# A nanobody against a four-helix bundle protein

The starting design is a 112-residue nanobody that rests its CDR2 against a helix and neighbouring loops of its target, a four-helix bundle protein from the PVC group.

Target sequence: MSSLELAEQMEERFLDFVGRICAVVEALPDTKTGRHISGQLIRCGTSPAPNYAEACAAESRADFTHKLGIVLKELRETRIWLKLVVKTGSMKKSKLEALIGECSELMNIIGASIVTTKANTPPKNRRR

Starting design: EVQLVESGGGLVQAGGSLRLSCVASGITDGLKAMAWYRQPPGNERDWVATIVEDITSYADSVKGRFTVSRDNAKNTLYLQMNSLEPEDTATYYCWDKWRRIWGQGTLVTVSS

Here is the predicted structure of the unmutated complex.
Amino acid sequence: MSSLELAEQMEERFLDFVGRICAVVEALPDTKTGRHISGQLIRCGTSPAPNYAEACAAESRADFTHKLGIVLKELRETRIWLKLVVKTGSMKKSKLEALIGECSELMNIIGASIVTTKANTPPKNRRR
Amino acid sequence: EVQLVESGGGLVQAGGSLRLSCVASGITDGLKAMAWYRQPPGNERDWVATIVEDITSYADSVKGRFTVSRDNAKNTLYLQMNSLEPEDTATYYCWDKWRRIWGQGTLVTVSS
């Protein structure tokens, strides 16, 4: 699979993830807690897709890993808010299990990409 | 042009059941994000249930007794209400979250 094909697959995967986040946000209870979680989820849960796309257009390996760091940070926050939806009883755990799992898997993929990219970055000084 | 019309309300004894319908007219892309609200006499409109895709949520006061569903082929939203209590007495409204359209309401009266 080419690098372009992999990037396109990952972008589509992030768009699907964000789409499911939006569905959760719209389904949250119309209560004070539900409205608060909705505001947080819509902010952090939708940003991974555009930030990943920005990372794919990065001009350097350092820029790439920095932008992936932003994606990872937003995914970590998103996972916590999704778990809070379950903990507050706002939705059944069974409805969110797959989405929380996908969030964790995306975090693992992004983390591995950062590690791999840093391992492949040439040292500034090639001598010695 | 887009209208929501509720039906199925009426007088029912405590412990009884009713099924409310909300039929949407003037739409072509289905019911995507819908909710039920109710307004008890002399009170503000309270949220009851929401359905978006296959995700549903319910107010604590109706969990286990009420079920929201929809049939997009018929552009209809349903609320199945079981084990009705006098506190469920209210005018019930359907709400289209994305189009921001209310139905006109259907009255449910639960007597003891």

All structures here, and all verdicts on binding, are computed rather than measured. Numbering is sequential along each chain, not an antibody scheme, and residues belong to the binder unless marked as the target's.

In CDR2, Thr50, Val52 and Ile55 together cover target Ala23, Val24, Glu26, Ala27 and Met91. Ser57 hydrogen-bonds to the backbone of target Ala27, and the Asp54 backbone to target Lys95. Lys97 of CDR3 leans on target Glu26. In the framework, Tyr37 and Trp47 meet the loop around target Asp30, while Lys63 reaches target Gly89.

## CDR2 and CDR3 along the target helix

Round 1. Does the Val52Ile and Lys97Asn variant bind more tightly or more loosely than the starting design?

Prediction: More loosely. Val52 lies against target Ala23, Glu26 and Ala27, and Lys97 against the same glutamate. The variant cannot be placed reliably, so it is unclear whether the bulkier isoleucine or the lost charge is responsible.

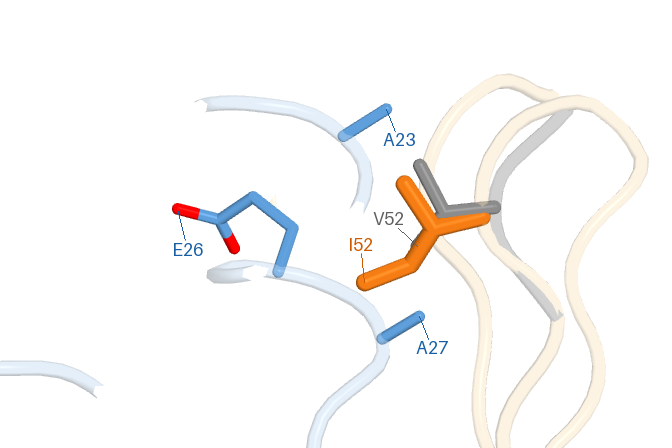
Val52Ile overlaid on the earlier pose near target Ala23, Glu26 and Ala27, with the old side chain gray, the new one orange and target residues blue. Throughout, dashed lines are the polar contacts of just the one model drawn; the discussion ignores those that don't recur across predictions.

Round 2. Do Asp54Arg and Ile55Leu cost us anything in binding?

Prediction: Yes, binding weakens, and no dependable pose emerges. Arginine brings positive charge near target Lys95, while leucine reshapes a side chain that fits against target Ala23, Val24, Ala27 and Met91. Either could hurt.

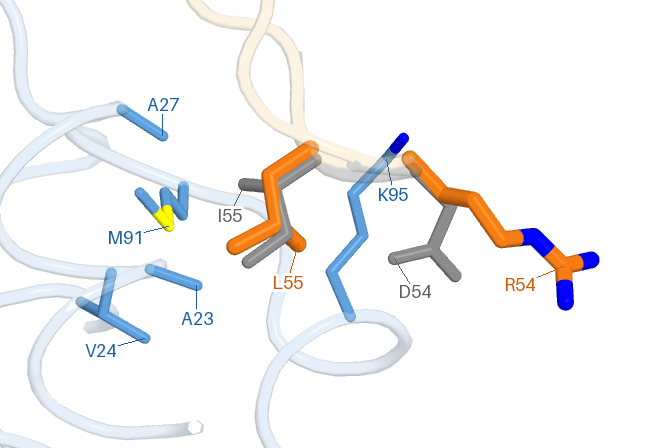
Asp54Arg and Ile55Leu with target Ala23, Val24, Ala27, Met91 and Lys95.

Round 3. How does the Val52Tyr and Ser57Thr variant fare?

Prediction: It fares better and becomes the running best. Tyr52 covers the same residues as valine. Thr57 keeps the hydrogen bond to target Ala27 and the contact with target Pro29, and also reaches target Met91, plausibly through its extra methyl group. Trp98 gains packing and a hydrogen bond with target Glu26. Neither change can be credited alone.

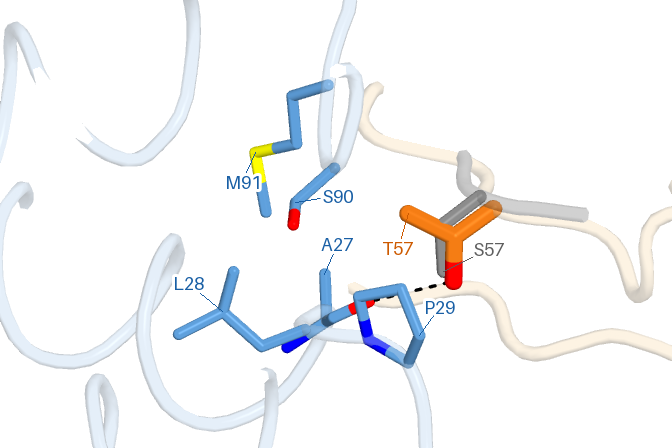
Ser57Thr with target Ala27, Pro29 and Met91.

Round 4. Should Glu53Asp with Ile55Pro be considered a gain-of-binding variant?

Prediction: No, it loses a great deal, and its placement is uncertain. Glu53 only grazes target Ala23, whereas Ile55 sits on the nonpolar patch. Proline may sacrifice that packing and distort the loop, though its effect is not isolated.

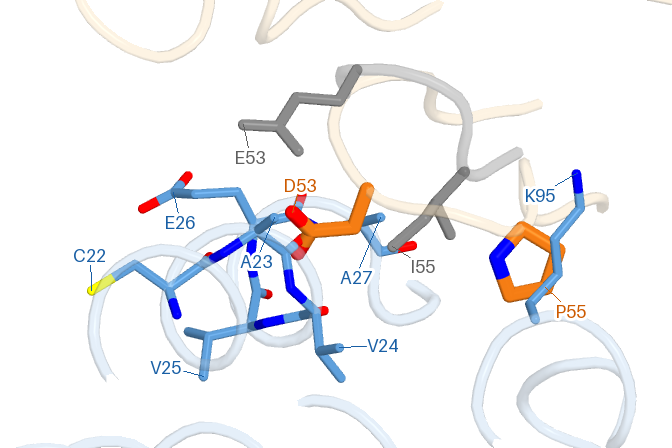
Glu53Asp and Ile55Pro overlaid on the earlier pose near target Ala23, Val24 and Ala27.

Round 5. True or false: the Glu53Ile and Trp98Arg variant binds less tightly than the running best.

Prediction: True, much less tightly. The changes remove an acid near target Ala23 and the ring that engages target Glu26. Without a trustworthy pose, the contacts cannot say which matters more.

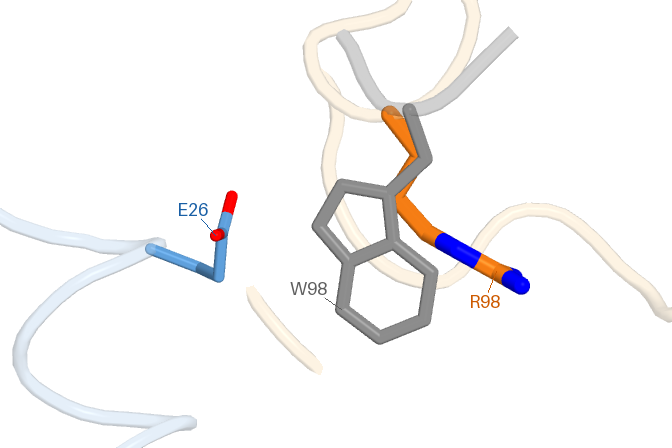
Trp98Arg with target Glu26.

Round 6. How would binding shift if the binder took on Thr56Asp?

Prediction: It would probably strengthen, and the change is carried forward. Thr56 has no lasting contact, and Asp56 only brushes target Lys95. Nearby, however, Asp54 gains a salt bridge to target Arg20, and Ile55 settles against that arginine too. Extra negative charge may suit this basic edge of the site.

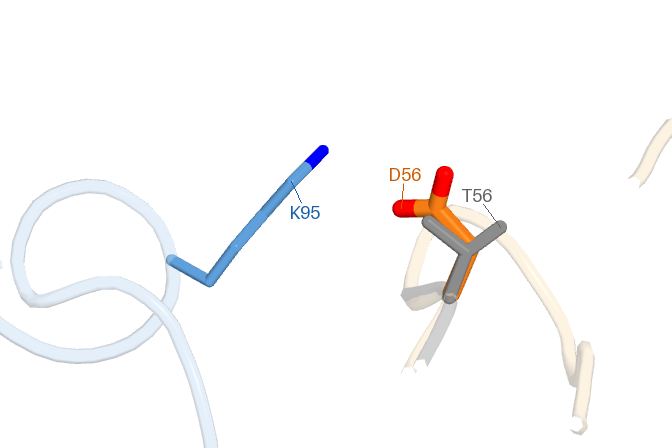
Thr56Asp with target Lys95.

## Polar contacts at target Glu26 and Ala27

Round 7. With Thr57Ser and Lys97Leu, is binding tighter or looser than in the running best?

Prediction: Far looser, with no convincing pose. In the running best, Lys97 now forms a salt bridge with target Glu26 and a hydrogen bond to its backbone, and a leucine side chain can make neither. Serine keeps the hydroxyl at 57 but drops the methyl, which may add to the loss.

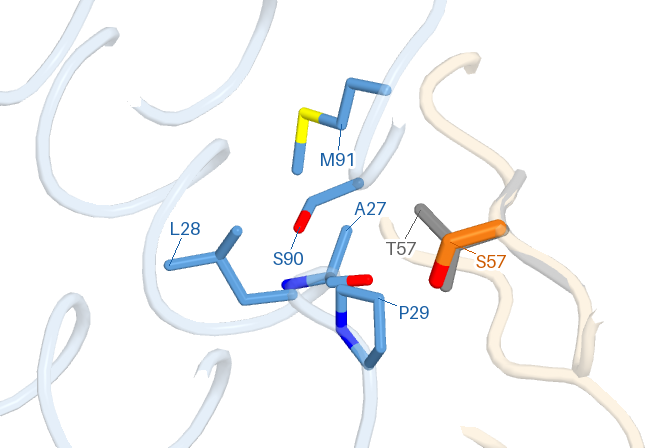
Thr57Ser overlaid on the earlier pose near target Ala27, Pro29 and Met91.

Round 8. Does Lys97Asn alone cost us anything?

Prediction: Yes, much binding is lost. Asn97 still hydrogen-bonds to target Glu26, but the salt bridge and the bond to the backbone are gone. Polarity alone seems a poor substitute for lysine's charge and reach.

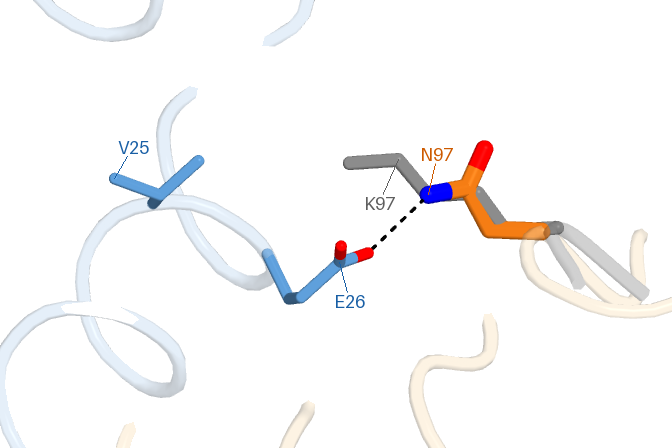
Lys97Asn with target Val25 and Glu26.

Round 9. Could you describe briefly how Thr57Val fares?

Prediction: It fares far worse. Valine has nearly the shape of threonine but no hydroxyl to offer the backbone of target Ala27. That missing bond is the likely cause, although the modelled complex is too uncertain to confirm it.

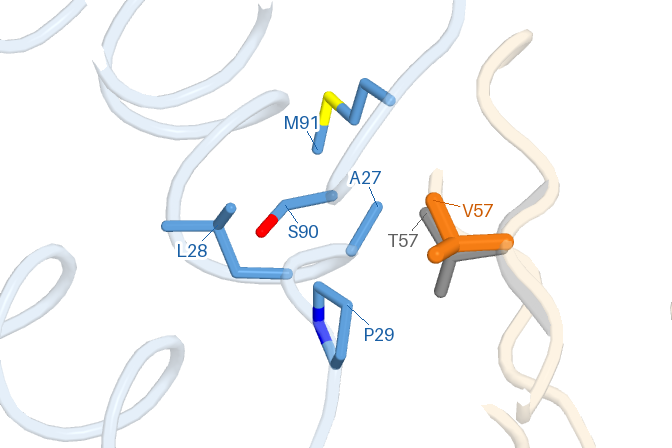
Thr57Val overlaid on the earlier pose near target Ala27, Pro29 and Met91.

## The CDR2 tip near target Arg20 and Lys95

Round 10. Should Asp54Asn count as a gain-of-binding variant?

Prediction: No, it loses binding. Asn54 gives up the salt bridge to target Arg20 and the backbone hydrogen bond to target Lys95, and Ile55 slips off the arginine. Asp56 gains a salt bridge to target Lys95, apparently not enough to compensate. Since asparagine matches aspartate in size, charge is probably what counts.

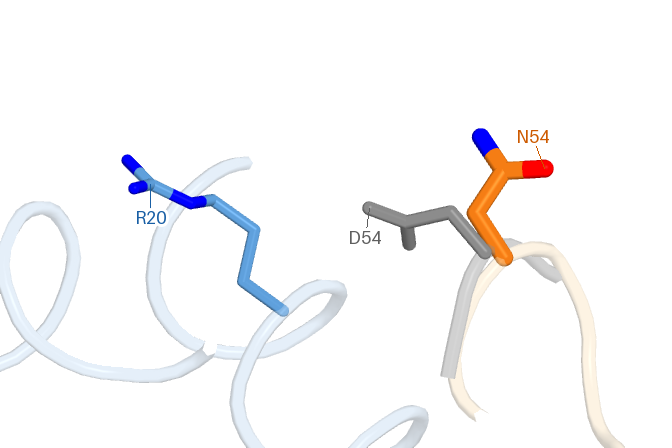
Asp54Asn with target Arg20.

Round 11. True or false: the Thr50Ala and Asp54Trp variant binds less tightly than the running best.

Prediction: True, by a wide margin. Ala50 still touches target Ala27. Trp54 lies against target Arg20 and Ala23 and hydrogen-bonds to the backbone of target Lys95, while Glu53 and Asp56 also gain contacts. Yet target Arg20 loses both its salt bridge to position 54 and its contact with Ile55. Added packing seems not to replace charge, though the smaller residue at 50 may contribute.

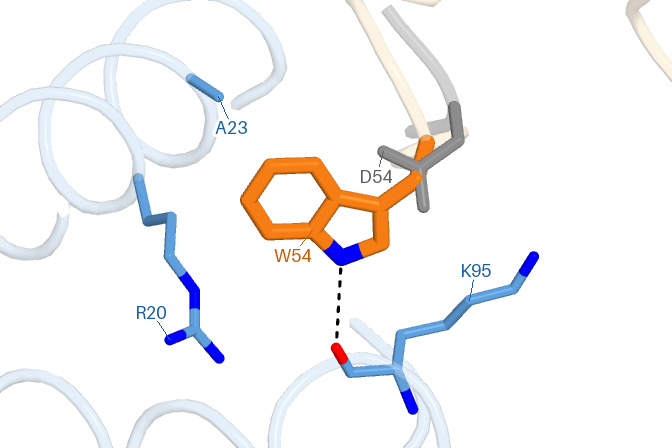
Asp54Trp with target Arg20, Ala23 and Lys95.

Round 12. How would binding shift with Asp54Gln and Asp56Tyr?

Prediction: It would likely weaken sharply. No reliable pose is found, but removing the acids that face target Arg20 and Lys95 plausibly strips the loop of much of its electrostatic attraction.

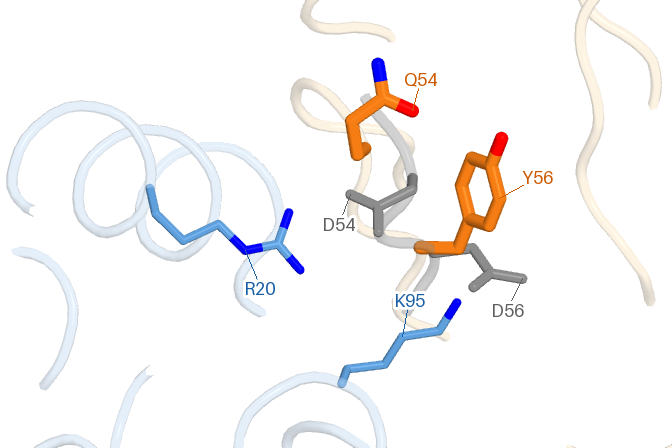
Asp54Gln and Asp56Tyr overlaid on the earlier pose near target Arg20 and Lys95.

## Around target Ala23 and Ala27

Round 13. Does the Tyr52Val and Arg100Asn variant bind more tightly or more loosely than the running best?

Prediction: Far more tightly, and both changes are kept. Tyr52 by now touches only target Ala23 and Glu26, while the restored valine also reaches target Ala27. The neighbours adjust: Glu53 replaces Ile55 on target Ala23, Thr57 leaves target Pro29, and Lys97 trades its bond to the backbone of target Glu26 for packing on that residue.

Position 100 makes no steady contact before or after. A compact residue at 52 may fit the helix better, or losing the arginine may help indirectly, but the contacts do not explain so large a gain.

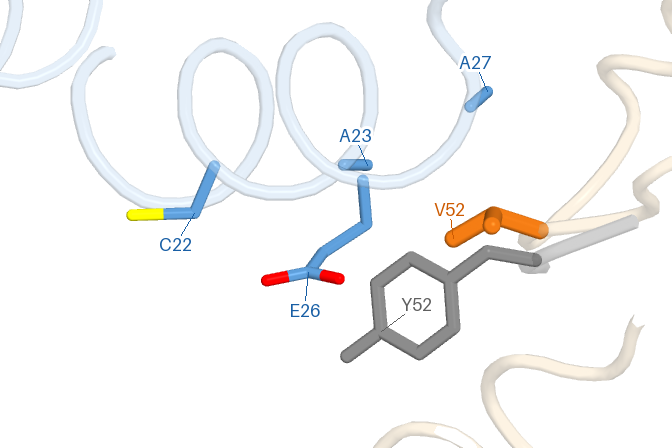
Tyr52Val with target Ala23, Glu26 and Ala27.

Round 14. Does Lys32Tyr, in CDR1, cost us anything?

Prediction: No cost; binding holds about level, and the change is not adopted. Lys32 has no stable contact, while Tyr32 skims target Gly19, Cys22, Ala23 and Glu26, perhaps too lightly to matter. Lys97 swaps its packing on target Glu26 back for the backbone bond.

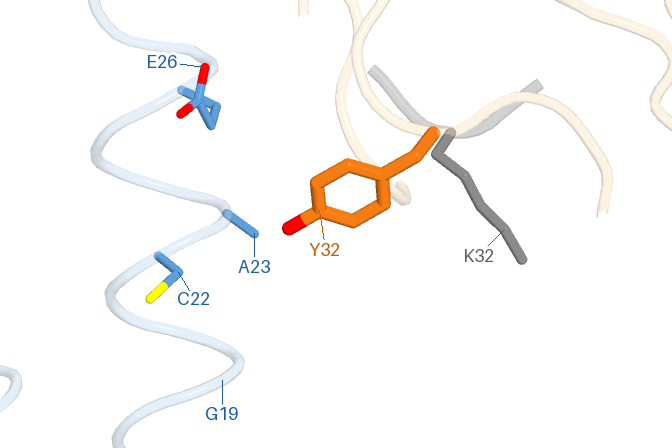
Lys32Tyr with target Gly19, Cys22, Ala23 and Glu26.

Round 15. How does Asp54Ile with Ile55Leu fare against the running best?

Prediction: It fares worse. Ile54 keeps the backbone bond to target Lys95, but target Arg20 loses its salt bridges to both positions 53 and 54. Leu55 stays on the nonpolar patch, exchanging target Arg20 for target Ala23. Asp56 pairs with target Lys95 and Thr57 regains target Pro29, but releasing the arginine appears to outweigh these gains.

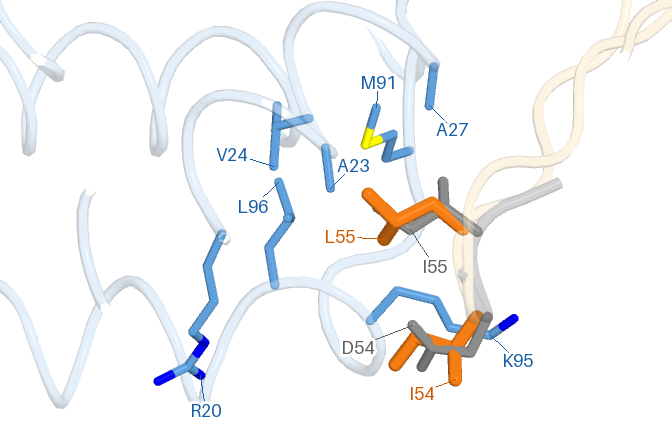
Asp54Ile and Ile55Leu with target Arg20, Ala23, Val24, Ala27, Met91 and Lys95.

Round 16. On the present running best, is Thr57Val a gain-of-binding change?

Prediction: No, it again loses heavily. Val57 still rests on target Met91 but has no hydrogen bond to target Ala27, which supports the hydroxyl's importance. Lys97 also loses its salt bridge to target Glu26, and new contacts from Ile55 and Asp56 do not rescue the variant.

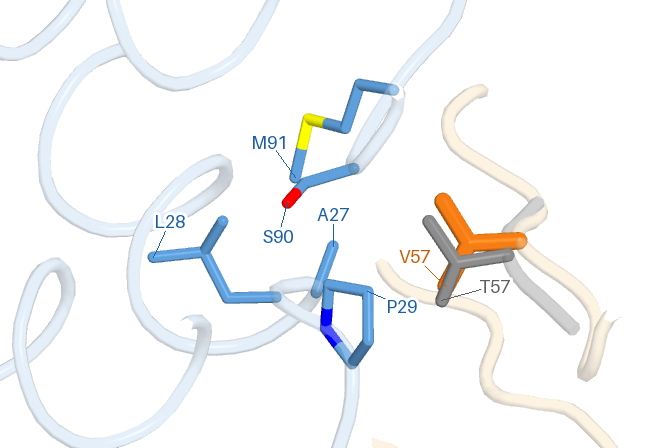
Thr57Val with target Ala27, Pro29 and Met91.

Round 17. True or false: the Thr50Trp and Asp54Tyr variant binds less tightly than the running best.

Prediction: True, far less tightly, and its position on the target is unresolved. Tryptophan may be too large for the place where Thr50 meets target Ala27, and tyrosine cannot form the salt bridge to target Arg20.

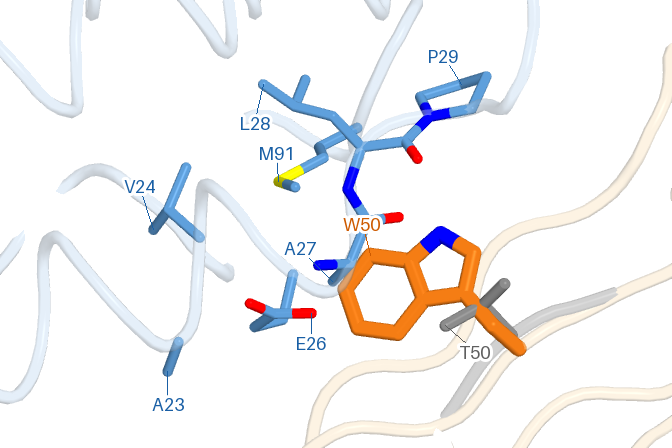
Thr50Trp overlaid on the earlier pose near target Glu26, Ala27 and Pro29.

Round 18. How would binding shift if the binder took on Val52Thr and Ile55Val?

Prediction: It would likely weaken greatly. Threonine puts a hydroxyl against target Ala23 and Ala27, and valine shortens the side chain that reaches target Val24 and Met91. Poorer nonpolar packing is a reasonable guess, with no firm pose to check it against.

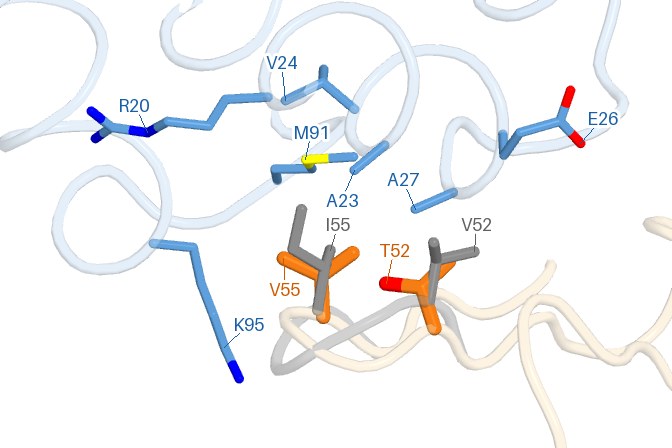
Val52Thr and Ile55Val with target Arg20, Ala23, Val24, Glu26, Ala27 and Met91.

## The whole interface

The overall best is the design from round 13, which carries Thr56Asp, Ser57Thr and Arg100Asn, with position 52 back at valine. It is predicted to bind far better than the start, and its interface is modelled with confidence.

Final design: EVQLVESGGGLVQAGGSLRLSCVASGITDGLKAMAWYRQPPGNERDWVATIVEDIDTYADSVKGRFTVSRDNAKNTLYLQMNSLEPEDTATYYCWDKWRNIWGQGTLVTVSS

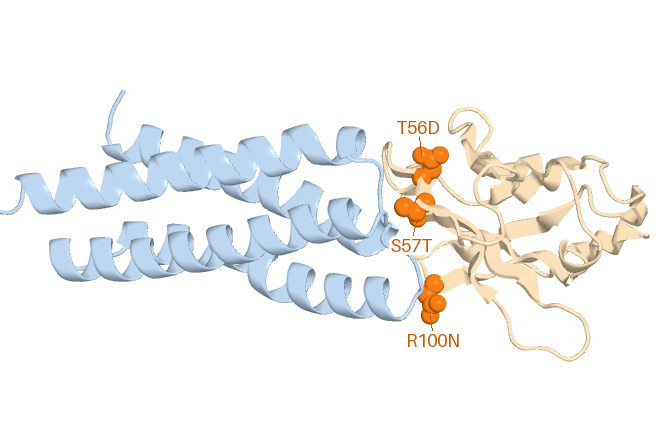
The final complex, with the target pale blue, the binder pale orange and the side chains that differ from the start as orange spheres.

The predictions favor a compact nonpolar centre flanked by complementary charges. Thr50, Val52 and Ile55 cover the helix around target Ala23 and Ala27, while Tyr37 and Trp47 hold the loop at target Asp30. Position 57 appears to need a hydroxyl for the backbone of target Ala27, and threonine also reaches target Met91.

On the flanks, they favor an acidic CDR2 tip, with Glu53 and Asp54 facing target Arg20 and Asp56 near target Lys95, and a long, positive Lys97 for target Glu26. Asn100 belongs to the best design, but its own contribution is unknown.

The changes most clearly disfavored are neutralizing 54 or 97 and removing the hydroxyl at 57. Bulk at 50, polarity at 52 and replacements for Ile55 also look best avoided, though that evidence comes only from paired changes.